Scientist: An arginine on one helix stands out at this site, offering both a positive charge and a long side chain to pack against, beside a hydrophobic patch. The target is an antibiotic biosynthesis monooxygenase from Actinomycetes, and the binder is a nanobody.

Target sequence: MYTFINRFTVSGDAAEFEGLLGKITEYMSRQPGFRSYKLYRSSNDPKVYVETAEWDDGGSHKQAVGRDGFRALVGPVMKLATAEPGPFELVSQQVG

Starting nanobody: EVQLVESGGGLVQAGGSLRLSCVASGIISDLFWMAWYRQPPGNERDWVATIVDDVIKYADSVKGRFTVSRDNAKNTLYLQMNSLEPEDTATYYCWDFRDQIWGQGTLVTVSS

Backbone model:
């Protein structure tokens, strides 16, 4: 299980940002090894978003971000926001 | 295997300039999403600049003084550093998003 988390700080149009991320997520959801995706917007600072994605492994994620479907859309996103991406390990989980 | 090797660091007086290079080797792509970071002595690693495709972003502390560029034919990412200040003293690292890898770093020392 490979967990990718990315924090965005949006400086451009938030609706356009969300629209572009939706296109990237649609592409990602069809890639081999994709498991799940969530996008959060901070309730305290509406410019801040956090996305989380789960993949079978890091190789699957690496291949997905190397294809044109991702690469064609990410540049436009970076005109609207800065990003702090990275891989994460699950340390603990509780289910209610 | 992919490797990133930084070079071009050294000792320079305040107001001077340096150009850093980050050469990518192995089965690395076209330097699509790369970044520069720096770690001042005894401090945490700070973000300096990011390039994604043709979009470049800079930390406020370096805007107007630093310029990122790349030469895909040479698999090299550059950081041109002008009007250097003692506060720019740090080990500078390049980073690649796709492979999630760091270079070994190159030391820049800016003396007053």
């Amino acid at each position: 299980m490979y967990t990718f988390i990315n924090r965005f700080t949006v400086s451009g149009d938030a609706a356009e940002f969300e629209g572009l991320l939706g296109k990237i997520t649609e592409y990602m959801s069809r890639q081999p090894g994709f498991r799940s995706y969530k996008l959060y917007r901070s309730s305290n600072d509406p410019k801040v978003y956090v996305e989380t994605a789960e993949w079978d492994d890091g190789g699957s994620h690496k291949q997905a971000v190397g294809r044109d479907g991702f690469r064609a859309l990410v540049g436009p996103v970076m005109k609207l926001a800065t990003a702090e991406p990275g891989p994460f390990e699950l340390v603990s989980q509780q289910v209610g | 295997e992919v490797q990133l090797v930084e070079s071009g660091g050294g000792l320079v007086q305040a107001g001077g300039s340096l150009r850093l290079s980050c050469v990518a080797s192995g089965i690395i792509s076209d330097l699509f999403w790369m970044a520069w970071y720096r770690q001042p002595p005894g401090n945490e690693r700070d973000w300096v600049a990011t390039i994604v495709d043709d979009v470049i972003k800079y930390a406020d502390s370096v805007k107007g003084r630093f310029t990122v560029s790349r030469d895909n034919a040479k698999n090299t990412l550059y950081l041109q550093m002008n009007s250097l200040e003692p506060e720019d003293t740090a080990t500078y690292y390049c980073w690649d998003f796709r492979d999630q890898i760091w270079g070994q770093g190159t030391l820049v020392t800016v003396s007053s």

How do they meet?

Colleague: Every structure and outcome here is computed by a structure prediction model, with no experimental check. Numbering is sequential along each chain, not by an antibody scheme. That arginine, target Arg71, meets binder Asp30 and Phe32 in CDR1. CDR2 lies against target Met78, while CDR3 reaches target Phe4, Phe70 and Lys62.

Scientist: With that nanobody as the working design, what does changing its valine 55 to leucine do?

Colleague: Val55, in CDR2, rests against target Gly75, Met78 and Lys79. Predicted binding is essentially unchanged, so valine stays. Leucine keeps Met78 and Lys79 but not Gly75, and binder Val52 loses target Val74. The extra carbon seems to add nothing useful.

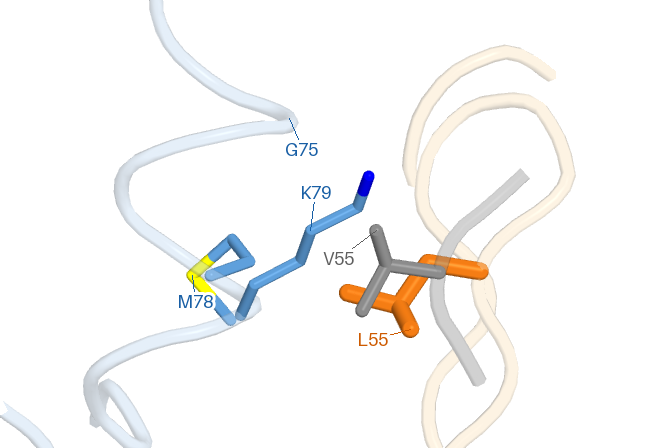
Valine 55 to leucine, with the old side chain gray, the new one orange, and target Gly75, Met78 and Lys79 blue. Here and below, any dashes link polar atoms that lie close in one sampled model; only those that persist from model to model count as bonds in the text.

Scientist: What about valine 55 to tyrosine, lysine 57 to leucine and glutamine 100 to leucine?

Colleague: Near Val55, binder Lys57 grazes the target around Met78 and Ala81, while Gln100 in CDR3 brushes target Tyr2, Gly86 and Pro87. The calculation strongly disfavors this step. No reliable pose emerges. Tyrosine might crowd the helix, but its effect cannot be separated from the others.

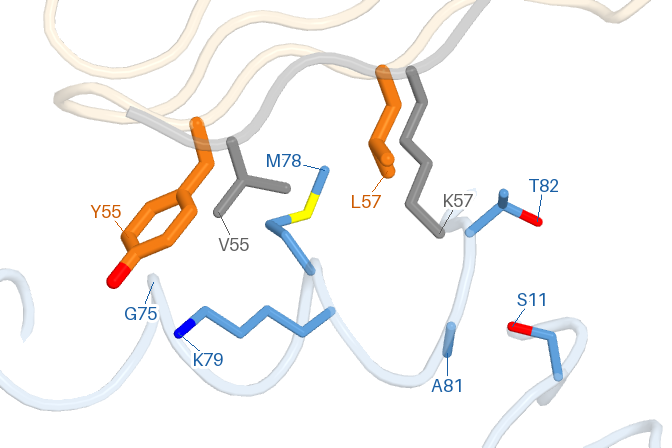
Valine 55 to tyrosine and lysine 57 to leucine, near target Met78, Lys79 and Ala81.

Scientist: And valine 55 to isoleucine, isoleucine 56 to threonine and arginine 98 to lysine?

Colleague: Val55 sits on the helix, Ile56 has no lasting target contact, and Arg98 in CDR3 lies against target Lys62, another positive residue. Predicted binding stays about level, and nothing is kept. Isoleucine touches target Met78 and Lys79. The new lysine touches Lys62 and approaches target Arg71, so repulsion probably persists.

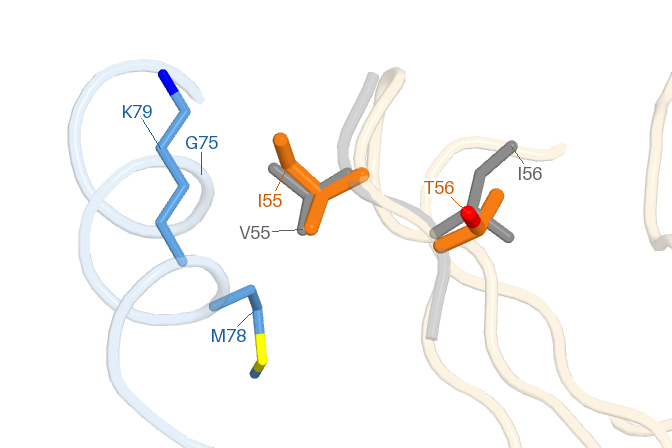
Valine 55 to isoleucine and isoleucine 56 to threonine, with target Gly75, Met78 and Lys79.

Scientist: How do serine 29 to glycine, phenylalanine 32 to glycine and phenylalanine 97 to leucine fare?

Colleague: Ser29 has no regular partner, Phe32 covers target Arg71 and Val74, and Phe97 in CDR3 sits among target Phe4, Val65, Phe70 and Pro85. Predicted binding is much weaker. The nanobody has no dependable placement, plausibly because two interface rings disappear together.

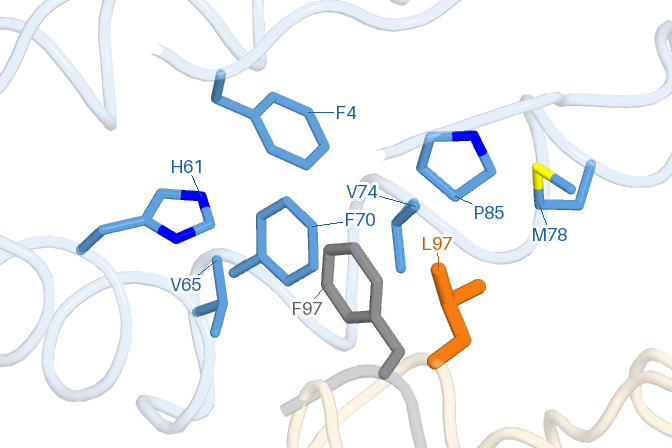
Phenylalanine 97 to leucine among target Phe4, Val65, Phe70 and Pro85.

Scientist: What happens with phenylalanine 32 to leucine alone?

Colleague: This replaces the ring lying on target Arg71 and Val74, and it is heavily disfavored by the calculation. The pose becomes uncertain. Hydrophobicity alone appears insufficient, perhaps because a flat aromatic face fits against arginine better than a branched chain does.

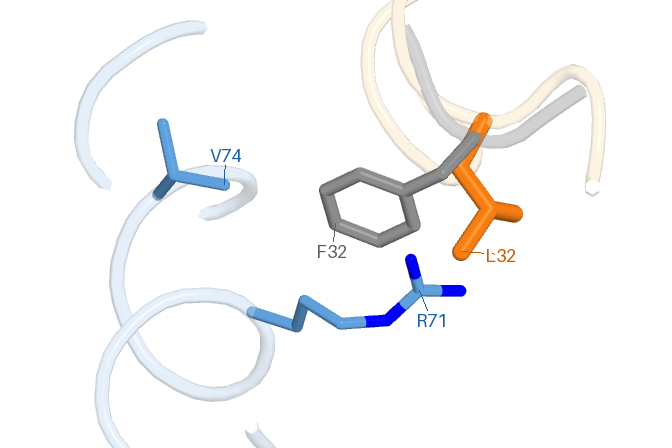
Phenylalanine 32 to leucine, overlaid on the earlier pose beside target Arg71 and Val74.

Scientist: Take serine 29 to tryptophan, tryptophan 95 to phenylalanine and phenylalanine 97 to leucine. What follows?

Colleague: Ser29 lacks a steady contact, Trp95 skims target Pro85, and Phe97 occupies the hydrophobic patch. Predicted binding is far weaker. No trustworthy pose remains. Leucine may underfill the patch, though either companion substitution could also be responsible.

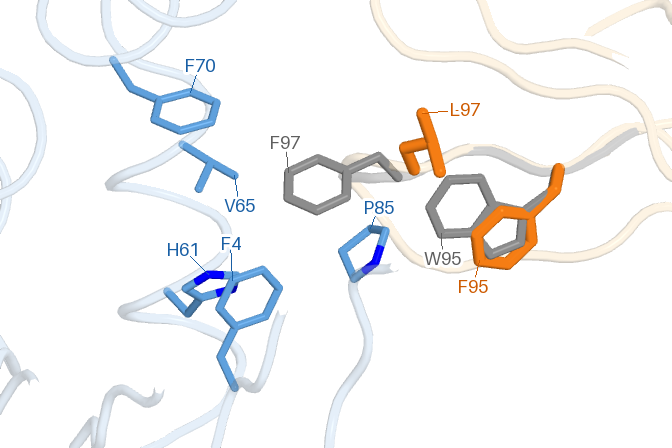
Phenylalanine 97 to leucine and tryptophan 95 to phenylalanine, overlaid on the earlier pose near target Phe4, Phe70 and Pro85.

Scientist: How about valine 55 to glutamine?

Colleague: The valine touches target Gly75, Met78 and Lys79. With glutamine, predicted binding is weaker. It retains Met78 and Lys79, while binder Trp33 gains target Ala83 and binder Arg98 nears target Arg71. Leucine also loses Gly75 without a penalty, so placing a polar amide against methionine is a likelier cause.

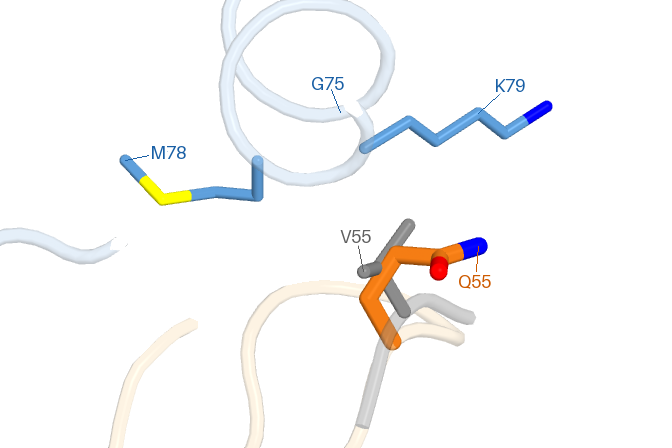
Valine 55 to glutamine beside target Gly75, Met78 and Lys79.

Scientist: What comes of aspartate 30 to tyrosine, valine 52 to isoleucine and lysine 57 to tyrosine?

Colleague: Asp30 forms a salt bridge with target Arg71, Val52 contacts target Val74 and Met78, and Lys57 only brushes the surface. The calculation disfavors this by a wide margin. It gives no reliable pose, so lost charge pairing and added bulk remain only possible explanations.

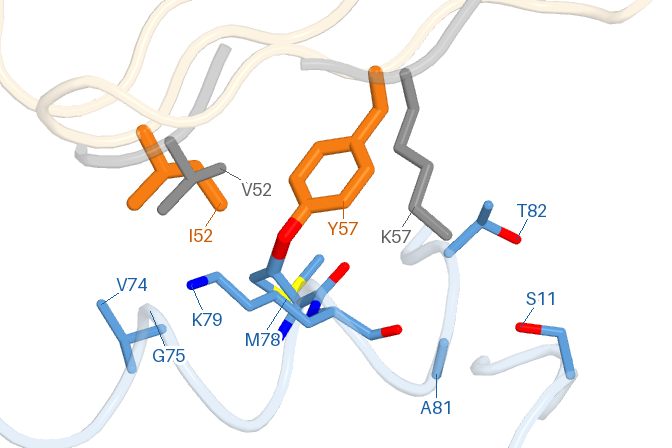
Lysine 57 to tyrosine and valine 52 to isoleucine, near target Val74, Met78 and Ala81.

Scientist: And phenylalanine 32 to tryptophan?

Colleague: The original ring lies over target Arg71 and Val74. Predicted binding comes out weaker, leaving the starting nanobody as the working design. Tryptophan keeps both contacts and adds target Phe70, but binder Val52 loses Val74. The larger ring may gain its contact at a neighbor's expense.

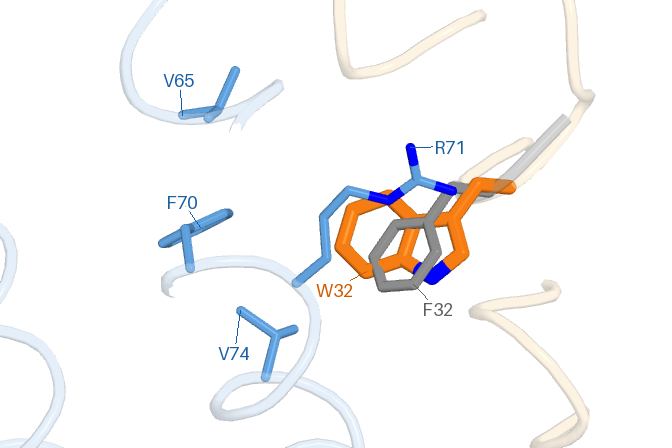
Phenylalanine 32 to tryptophan with target Phe70, Arg71 and Val74.

Scientist: What about aspartate 30 to alanine, arginine 98 to glutamine and aspartate 99 to glutamate?

Colleague: Asp30 pairs with target Arg71 and Asp99 with target Lys62, which also has binder Arg98 against it. Predicted binding is stronger, and this becomes the working design.

Gln98 touches target Lys62 and Val65 and hydrogen bonds to the Lys62 backbone and to Arg71. Glu99 keeps its salt bridge, Ala30 loses its own, and binder Ser29 gains a backbone hydrogen bond with Arg71. Trading repulsion for hydrogen bonds at position 98 plausibly helps, though that substitution is not isolated.

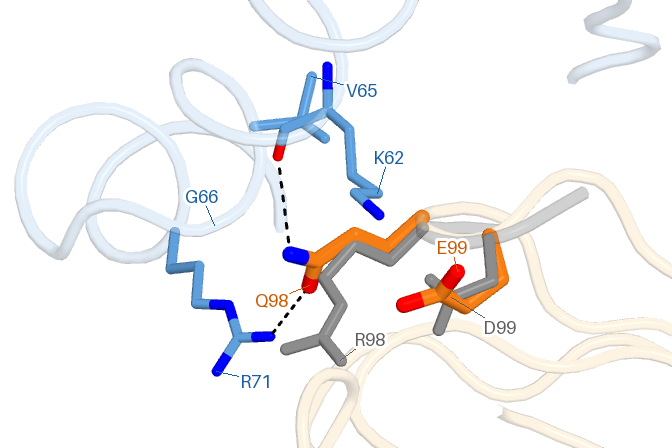
Arginine 98 to glutamine and aspartate 99 to glutamate, near target Lys62, Val65 and Arg71.

Scientist: From there, what do serine 29 to glycine, valine 52 to glutamine and phenylalanine 97 to tyrosine do?

Colleague: Ser29 has that backbone bond, Val52 touches target Val74 and Met78, and Phe97 sits in the patch around target Phe4. This step is strongly disfavored by the calculation and is dropped. No convincing pose appears, possibly because an amide and a hydroxyl enter nonpolar surroundings.

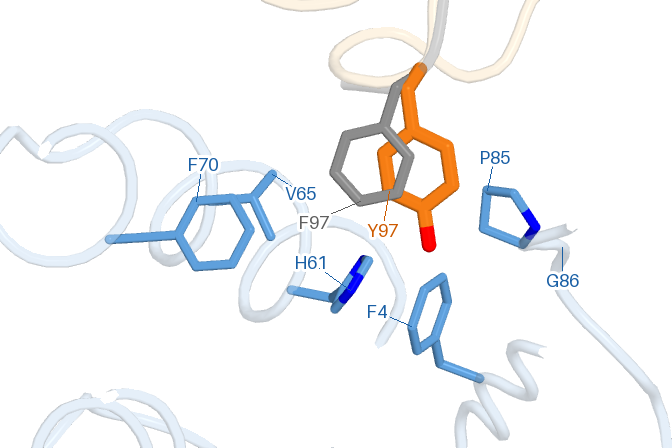
Phenylalanine 97 to tyrosine, overlaid on the earlier pose among target Phe4, Val65, Phe70 and Pro85.

Scientist: How does tryptophan 33 to tyrosine fare?

Colleague: Trp33, in CDR1, spans target Phe70, Val74, Met78 and Pro85. The calculation favors tyrosine, which joins the working design. Its only steady contact is Val74, so the contacts do not explain the gain. A smaller ring might simply be easier to accommodate.

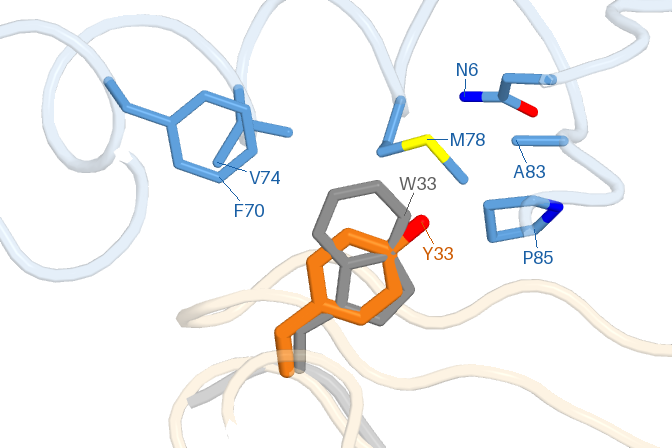
Tryptophan 33 to tyrosine near target Phe70, Val74, Met78 and Pro85.

Scientist: And serine 29 to aspartate, tyrosine 33 to arginine and valine 55 to alanine?

Colleague: Ser29 bonds with target Arg71, Tyr33 rests on target Val74, and Val55 meets the helix around target Met78. Predicted binding becomes much weaker, so none is kept. The placement is unreliable. A charge facing nonpolar residues could contribute, as could reduced packing at position 55.

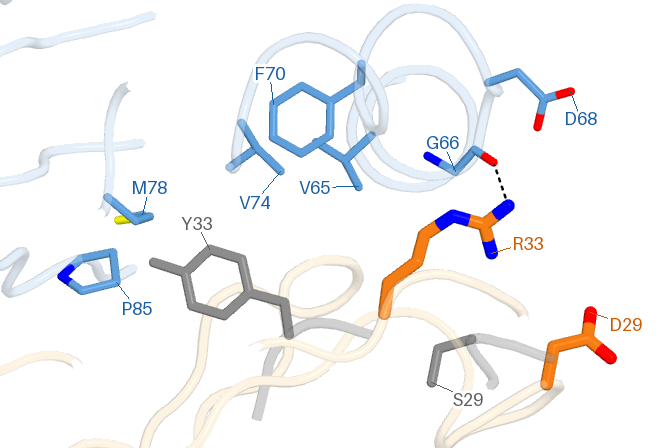
Tyrosine 33 to arginine and serine 29 to aspartate, with target Asp68, Phe70, Val74 and Met78.

Scientist: What does tyrosine 33 to glycine do alone?

Colleague: It removes the ring touching target Val74, and the calculation sharply disfavors it, so tyrosine stays. There is no dependable pose. Although tyrosine improves on the larger tryptophan, having no side chain probably leaves a gap or loosens the loop.

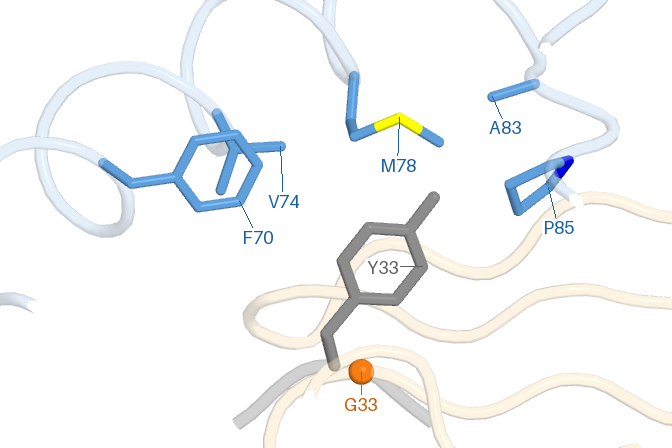
Tyrosine 33 to glycine near target Phe70, Val74 and Met78.

Scientist: What about serine 29 to aspartate, alanine 30 to aspartate and glutamate 99 to aspartate?

Colleague: Ser29 has its backbone bond with target Arg71, Ala30 hardly reaches that arginine, and Glu99 pairs with target Lys62. The result is stronger predicted binding, and all three enter the working design.

Asp30 restores the Arg71 salt bridge, Asp99 keeps the Lys62 bridge, and Asp29 has no steady contact. Added negative charge may suit this positive part of the target, but no single substitution can take the credit.

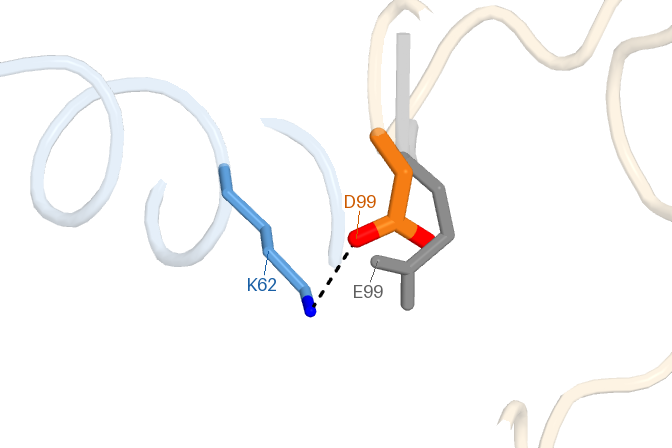
Glutamate 99 to aspartate beside target Lys62.

Scientist: How do phenylalanine 32 to glycine, valine 55 to serine and glutamine 98 to glycine compare?

Colleague: Phe32 covers target Arg71 and Val74, Val55 lies farther along that helix, and Gln98 holds target Lys62 and Val65. Far weaker predicted binding rules this step out. The model finds no clear pose, probably because all three loops lose packing at once.

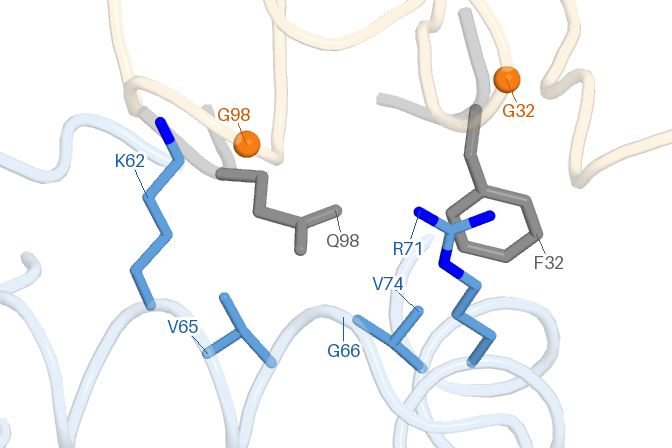
Glutamine 98 to glycine and phenylalanine 32 to glycine, with target Lys62, Val65, Arg71 and Val74.

Scientist: And phenylalanine 32 to tyrosine, tyrosine 33 to tryptophan and aspartate 99 to glycine?

Colleague: Phe32 touches target Arg71 and Val74, Tyr33 now touches target Phe70 and Val74, and Asp99 pairs with target Lys62. The combination is strongly disfavored by the calculation and is not kept.

Tyr32 contacts Phe70 and Arg71 and hydrogen bonds to the backbone of target Val65. Trp33 spreads across the hydrophobic surface, and binder Asp53 pairs with Arg71. However, Gly99 loses Lys62, and binder Val52, Val55 and Lys57 lose target Val74, Gly75 and Ala81, respectively. The missing salt bridge and loosened CDR2 may outweigh the gains.

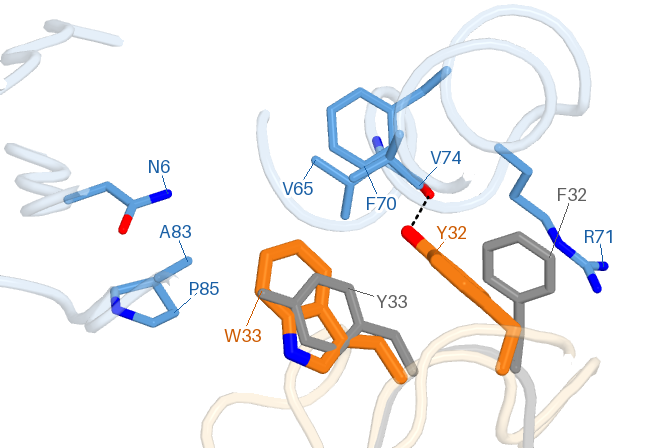
Tyrosine 33 to tryptophan and phenylalanine 32 to tyrosine, near target Val65, Phe70, Arg71 and Val74.

Scientist: Which design is best overall?

Colleague: It is the working design carrying serine 29 to aspartate, tryptophan 33 to tyrosine and arginine 98 to glutamine. Its predicted binding is much stronger than the starting nanobody's, and its interface is modelled with confidence.

Its sequence: EVQLVESGGGLVQAGGSLRLSCVASGIIDDLFYMAWYRQPPGNERDWVATIVDDVIKYADSVKGRFTVSRDNAKNTLYLQMNSLEPEDTATYYCWDFQDQIWGQGTLVTVSS

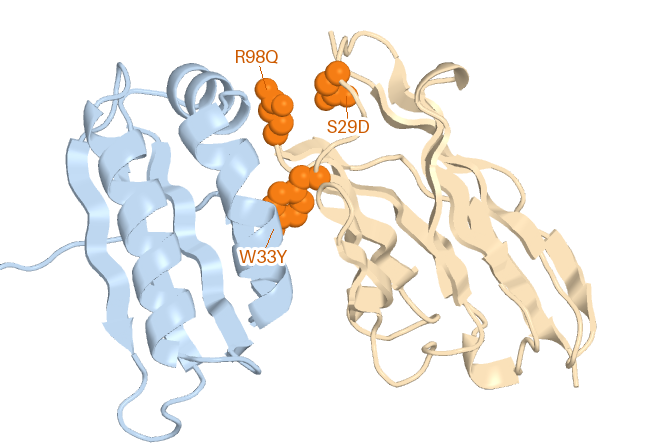
The whole final complex, with the target pale blue, the binder pale orange and side chains that differ from the start as orange spheres.

Scientist: What does this target want from a binder?

Colleague: The predictions favor single aromatic rings in CDR1. Binder position 32 prefers phenylalanine to leucine or tryptophan against target Arg71 and Val74, and position 33 prefers tyrosine to tryptophan or glycine. Binder Phe97 fills the patch around target Phe4, and binder Val52 meets target Val74 and Met78, though the case for keeping those two rests on combined substitutions. Position 55 suits valine or a similar aliphatic residue better than glutamine.

Around that core, the favored design pairs binder Asp30 with target Arg71 and binder Asp99 with target Lys62, and has a neutral hydrogen bonding residue at position 98. The predictions argue against stripping interface side chains down to glycine and, more tentatively, against charges on the hydrophobic patch or a positive residue beside Lys62. They also caution against adding bulk merely to gain contacts.